Student: Which surface of Arabidopsis thaliana isopentenyl phosphate kinase (IPK) does this nanobody cover?

Target sequence: MELNISESRSRSIRCIVKLGGAAITCKNELEKIHDENLEVVACQLRQAMLEGSAPSKVIGMDWSKRPGSSEISCDVDDIGDQKSSEFSKFVVVHGAGSFGHFQASRSGVHKGGLEKPIVKAGFVATRISVTNLNLEIVRALAREGIPTIGMSPFSCGWSTSKRDVASADLATVAKTIDSGFVPVLHGDAVLDNILGCTILSGDVIIRHLADHLKPEYVVFLTDVLGVYDRPPSPSEPDAVLLKEIAVGEDGSWKVVNPLLEHTDKKVDYSVAAHDTTGGMETKISEAAMIAKLGVDVYIVKAATTHSQRALNGDLRDSVPEDWLGTIIRFSK

Starting nanobody: QVQLVESGGGLVQPGGSLRLSCAASGYEFDYQDKSALAWFRQAPGQGLEAVATIQGSGGSTWYADSVKGRFTISRDNSKNTLYLQMNSLRAEDTAVYYCAAEFHDKWTYDYWGQGTLVTVSS

Backbone model:
Amino acid sequence: MELNISESRSRSIRCIVKLGGAAITCKNELEKIHDENLEVVACQLRQAMLEGSAPSKVIGMDWSKRPGSSEISCDVDDIGDQKSSEFSKFVVVHGAGSFGHFQASRSGVHKGGLEKPIVKAGFVATRISVTNLNLEIVRALAREGIPTIGMSPFSCGWSTSKRDVASADLATVAKTIDSGFVPVLHGDAVLDNILGCTILSGDVIIRHLADHLKPEYVVFLTDVLGVYDRPPSPSEPDAVLLKEIAVGEDGSWKVVNPLLEHTDKKVDYSVAAHDTTGGMETKISEAAMIAKLGVDVYIVKAATTHSQRALNGDLRDSVPEDWLGTIIRFSK
Amino acid sequence: QVQLVESGGGLVQPGGSLRLSCAASGYEFDYQDKSALAWFRQAPGQGLEAVATIQGSGGSTWYADSVKGRFTISRDNSKNTLYLQMNSLRAEDTAVYYCAAEFHDKWTYDYWGQGTLVTVSS
């Protein structure tokens, strides 16, 4: 008996999401999760991964969530006649957390020198802390029915050379995605060919993943609406949210919403606009490197209606008039 | 805990010079290659103004037009300290000066010092 294979499957990664430390942890507290923010973010991620329709009711039973229970289990009764949901391919990345900074201050683990007992201790302590943070994030996402797998870079073959990625087991990441899981990577202590060891940041991980996996878009969830021309504060009414930034073929960029120069000056893709961005030029230029690949970059406040729009990918087609966030994208 | 502490403020005559320092604890300025560090100021009755920024990698700097050529931002990663050298001071430079650092997220300055007062008067 022959079986016809008629299904075509998209293999493109839809989204890489950075869970910003300020969005999901308590500022100034070692490894303290902001449970309410993380819960909202998990719900928004689940909704975005299910692509489009927010169902009026959940059909079937989520294996990780029962009414009145927070335990995660593979109980057969909970999975009964539940049909598997088709999840969009997402990858989640979070930082090493505040403990990574603490250990860097005390041990110098980010500078290398593994032969020193204090650095080796800092390496171990950092990995314990970031792995605990990763487990808590994975647990929160799993409670929302997201099939998450924690993937610590150190354990998954990531290493650096003078803090740049020297090797990474991207094949395992890709196979995990193809198996229907959502990888959750994080900033980690790793071995370094030059320094001996360092801290591999979540931002370096995201850039590496975007360059090799070519997602449709990248979302940075943070604690501000987006990129401003100067730091926003209650006492700074003049701070302007940069809603849309266009990136040219040479990697130059300009702010196209709002229009920052109102005189007869010509507008171009130069970095001359950096004088109007309050010293944010470098941050925009780094995101522009991702956008140059044809990958939209969204910077948005976590746990808002705007972060849901960004996570859904709706901004690729049109930008709502009431949009409050930053879009950085390629423009010919 | 991350703390930023400014020092070096004070009273100075117009045309004088002053050097501000910002010492960090619980946070290493060279922790990430791309960390941004900045000086801000707030004059009496006015809003917060960005004065100067410095990037961790490459040492790229930015200055507000009002201070270009007179102020220099620098950092010493071995001392975990950010500096602002202020020359040719003017009365309009009178303000509380704040040190700020990018820490949790690269899209904002997460940590701020308490501020140091600079008064420029004859």

Tutor: With each chain numbered sequentially, CDR1 lies along target H101 to K111, and CDR2 meets target G278 to T282. CDR3 reaches target G20 to A22 and a hydrophobic patch around F220. All structures and outcomes here are computed rather than measured, so real binding may differ.

Student: Does the CDR3 mutant K106T lose or gain affinity against the start, our first baseline?

Tutor: Neither, by prediction. Threonine gives up the salt bridge to target E286 but keeps the backbone hydrogen bond to K283, suggesting that this bridge is dispensable.

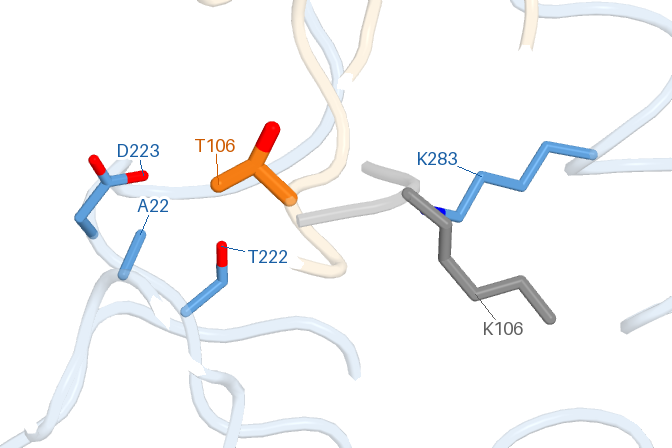
K106T near target D223 and K283, with the old side chain gray, the new one orange and target residues blue. Here and below, any dashes link polar atoms that lie close in one sampled model; the text goes by what most predictions agree on, which may be fewer bonds.

Student: Does K106W enhance binding?

Tutor: No, predicted binding is about the same. Tryptophan also loses the bridge and keeps the backbone bond, while hydrogen bonding to target D203 and resting against D203 and K283. The ring fits without a net benefit, so the baseline stays.

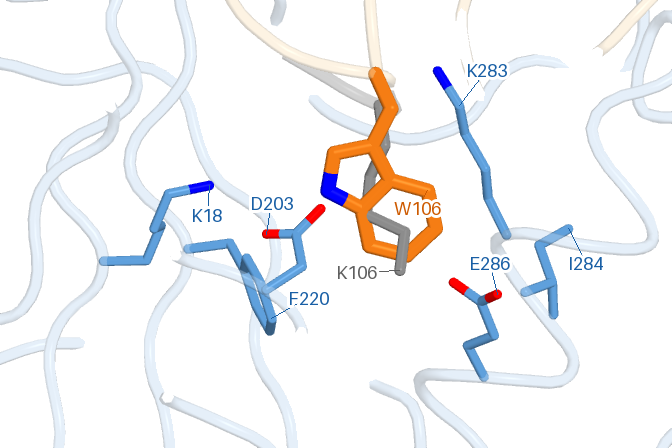
K106W with target D203, K283 and E286.

Student: Assess whether A36W, in CDR1, is likely to gain or lose affinity.

Tutor: Affinity is expected to hold. Alanine only grazes target K283, whereas tryptophan leans on T282. Binder Q55 loses its own contact with T282, so one contact may simply replace another.

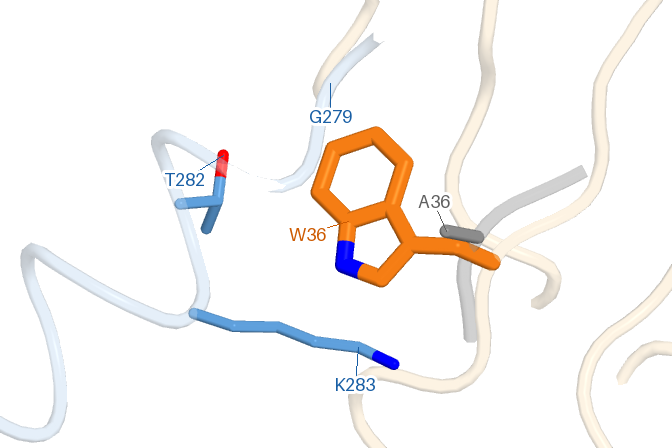
A36W with target G279, T282 and K283.

Student: Does K106S sacrifice binding strength?

Tutor: No, predicted strength improves, making this the baseline. Serine keeps only the backbone bond to target K283. Elsewhere, binder K34 pairs with target D203, and binder F103 meets target A22 and K27. A small residue may let its neighbours settle, though the contacts at 106 don't explain why serine beats threonine.

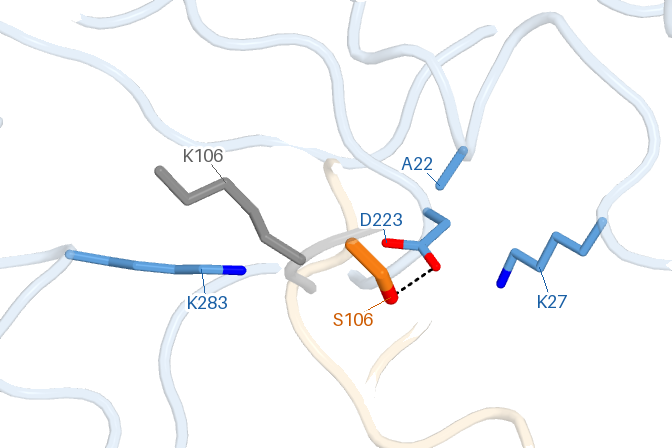
K106S with target A22, K27 and K283.

Student: In which direction does D105W, in CDR3, push binding?

Tutor: Downward, in the prediction. In this baseline, aspartate sits loosely beside target K18 and G20 to A22. Tryptophan lies against target K283 instead, and the new contacts of binder K34 and F103 disappear. The ring is probably ill suited to the aspartate's site.

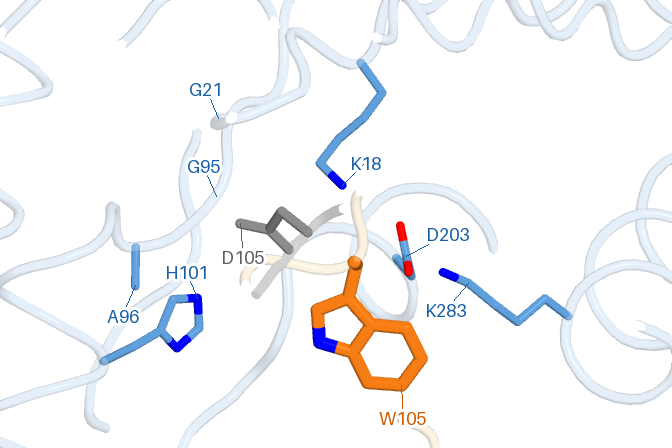
D105W with target K18, G21 and K283.

Student: Tell me whether Q55M, in CDR2, loses or gains affinity.

Tutor: It loses predicted affinity. Glutamine hydrogen bonds to the backbone of target G279 and touches T282. With methionine, the nanobody sits differently, placing this residue against target S98 and H101. Losing a polar anchor may be the cause.

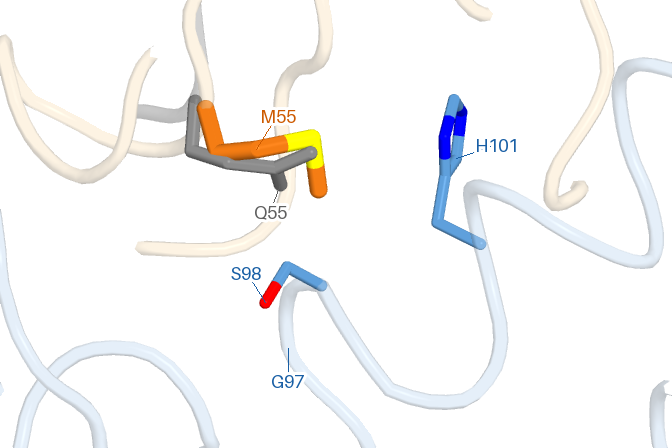
Q55M with target G97, S98 and H101.

Student: Does Q55K enhance binding?

Tutor: Yes, modelled binding improves, and Q55K joins K106S in the baseline. Lysine trades glutamine's contacts for a salt bridge with target E286, which binder residue 106 no longer engages. A long, positive side chain seems well matched to that acid.

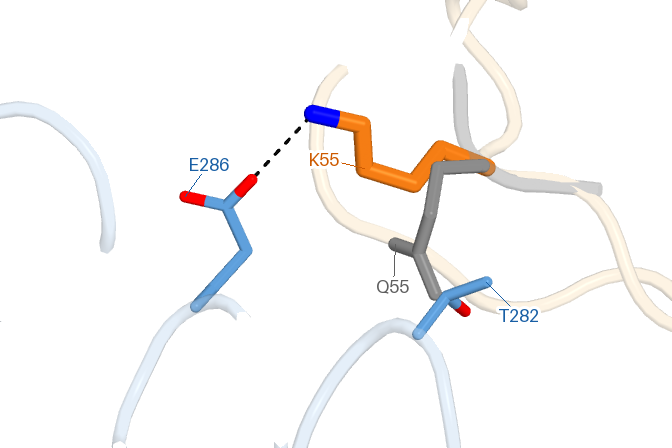
Q55K with target T282 and E286.

Student: Is S106D with T108W, both in CDR3, likely to gain or lose affinity?

Tutor: A large loss is predicted. Serine's backbone bond in this baseline is to target T222. Aspartate also bonds to T222, but brings its negative charge near target D223. Tryptophan extends threonine's contact with target V224 to Y228, R230, P231, P232 and M280. Repulsion or bulk could be responsible, since neither substitution appears alone.

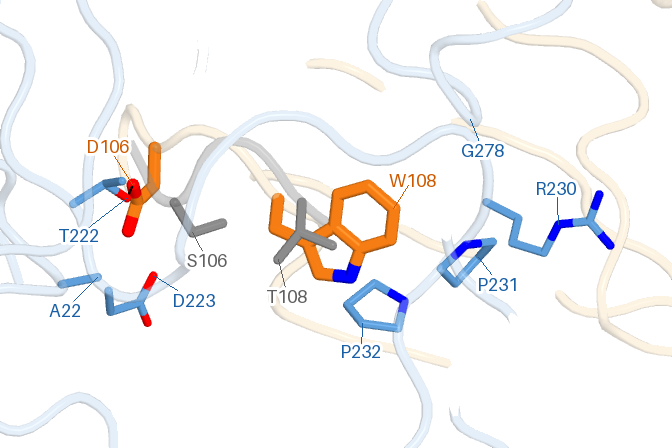
S106D and T108W with target T222, D223 and P231.

Student: Does E28D with K34M, in CDR1, sacrifice strength?

Tutor: No, computed strength is preserved, and the baseline stands. The shorter acid loses the salt bridge to target K111 but forms hydrogen bonds with H101 and H110. Methionine leaves lysine's partners, target D203, V204 and E286, for H101. The exchanges appear to balance.

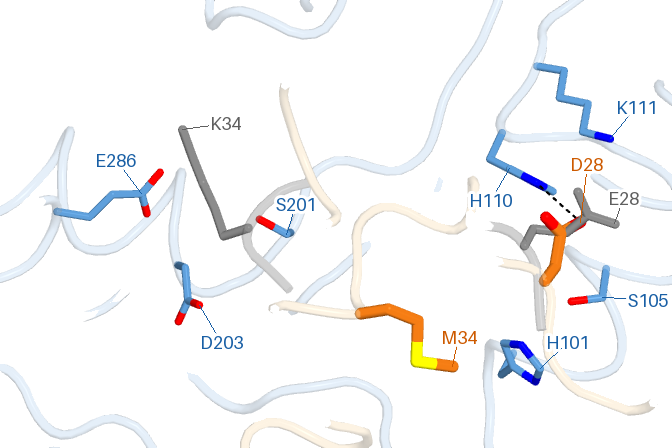
E28D and K34M with target H101, H110, K111 and E286.

Student: Which way does D33Q with K34Y, in the same loop, push binding?

Tutor: Nowhere; the prediction stays put. Aspartate has no consistent partner, while glutamine touches target H101 and hydrogen bonds to S105. Tyrosine loses lysine's contacts and finds no lasting replacement, which may offset that gain.

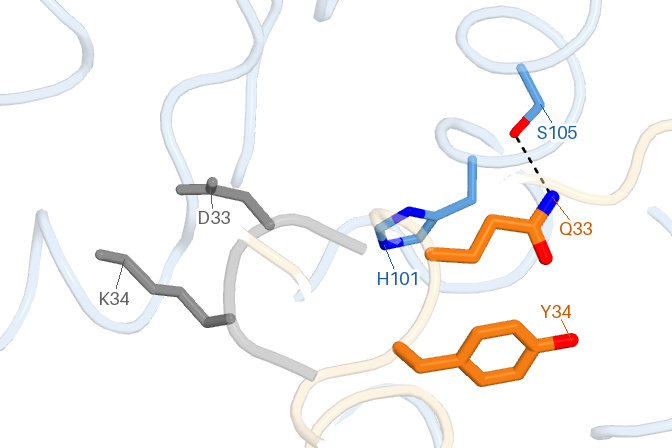
D33Q and K34Y with target H101 and S105.

Student: Does K34W, together with H104Y in CDR3, lose or gain affinity?

Tutor: It gains greatly in predicted affinity, and both substitutions enter the baseline. Tryptophan replaces lysine's salt bridge with packing against target D203, F220, K283 and E286. Tyrosine lies against target H101, whereas histidine touches A22 and bonds to its backbone. The aromatic rings plausibly bury more surface, but neither can take the credit alone.

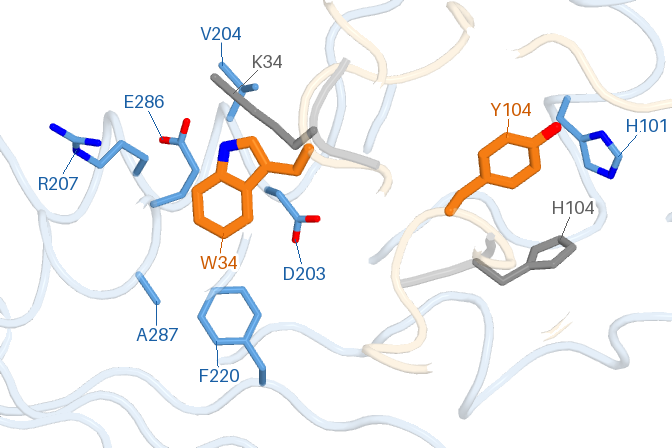
K34W and H104Y with target H101, D203, F220 and E286.

Student: Does the CDR3 pair D105Q and W107L enhance binding?

Tutor: No, it sharply reduces predicted binding. In this baseline, aspartate forms a salt bridge with target K18 and hydrogen bonds to the backbone of G21 and A22. Glutamine turns to target H101 instead. Leucine loses tryptophan's contacts with target F220, V227 and I299, and the nanobody shifts. A polar anchor and a hydrophobic one seem to be weakened together.

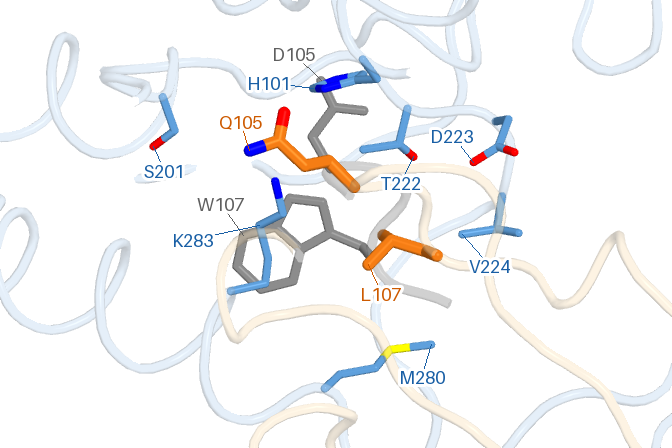
D105Q and W107L with target H101, T222, V224 and K283.

Student: Assess the likely effect of D105N on affinity.

Tutor: It is expected to lose affinity. Asparagine is nearly the same size as aspartate, yet loses the salt bridge and backbone bonds, merely brushing target K18, S201, D203 and K283. That points to the charge, as a carboxylate suits a site lined by lysine and backbone NH groups.

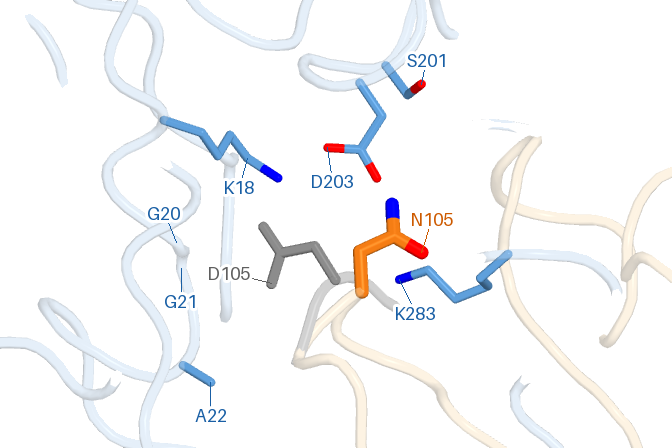
D105N with target K18, G20, G21 and A22.

Student: Does D33T in CDR1 with T108E in CDR3 sacrifice strength?

Tutor: Yes, predicted strength falls steeply. In the baseline, binder D33 touches target V204, and binder T108 touches V224. The mutant cannot be placed reliably, so there are no new contacts to explain the loss. Glutamate might be unwelcome near target D223, but that is conjecture.

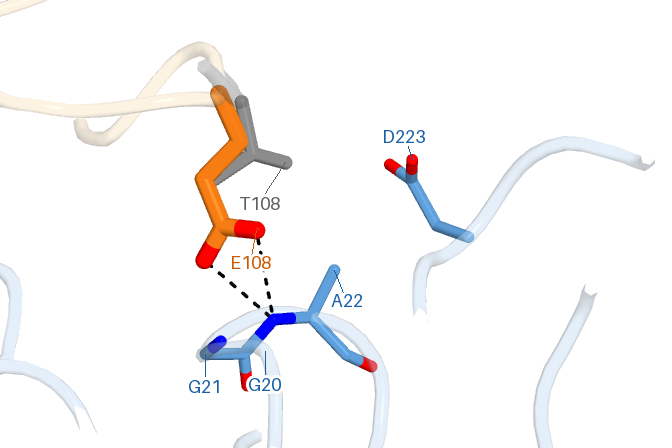
T108E with target G20, G21, A22 and D223.

Student: Which design is best overall?

Tutor: The one carrying K34W, Q55K, H104Y and K106S. It is predicted to bind far better than the start, with a confidently modelled interface.

Its sequence: QVQLVESGGGLVQPGGSLRLSCAASGYEFDYQDWSALAWFRQAPGQGLEAVATIKGSGGSTWYADSVKGRFTISRDNSKNTLYLQMNSLRAEDTAVYYCAAEFYDSWTYDYWGQGTLVTVSS

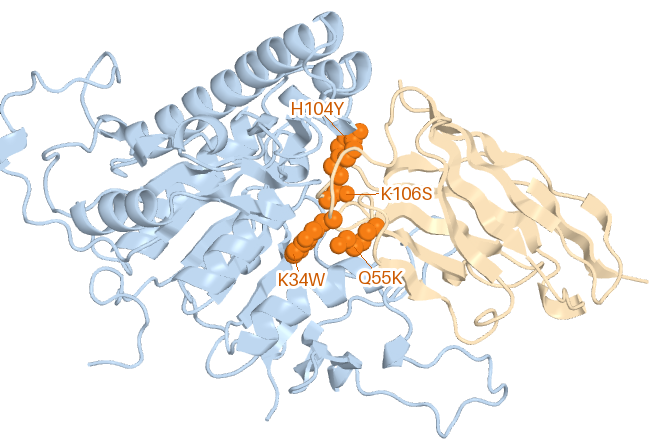
The final complex, with the target pale blue, the binder pale orange and side chains that differ from the start as orange spheres.

Student: What does this target want from a binder?

Tutor: In CDR3, the predictions favor aspartate at 105, facing target K18 and the G21 and A22 backbone. They favor serine at 106, although lysine, threonine and tryptophan are tolerated. In CDR2, they favor lysine at 55, paired with target E286.

They also favor aromatic packing, with binder W34 and W107 against target F220 and K283, and binder Y104 against target H101. The evidence for those residues comes from paired substitutions. Binder positions 28 and 33 look more forgiving, at least toward aspartate and glutamine respectively.

The predictions argue against removing the charge at 105 or placing methionine at 55. Less certainly, they discourage shrinking 107, adding acids near target D223, and replacing threonine 108 with something bulky or charged.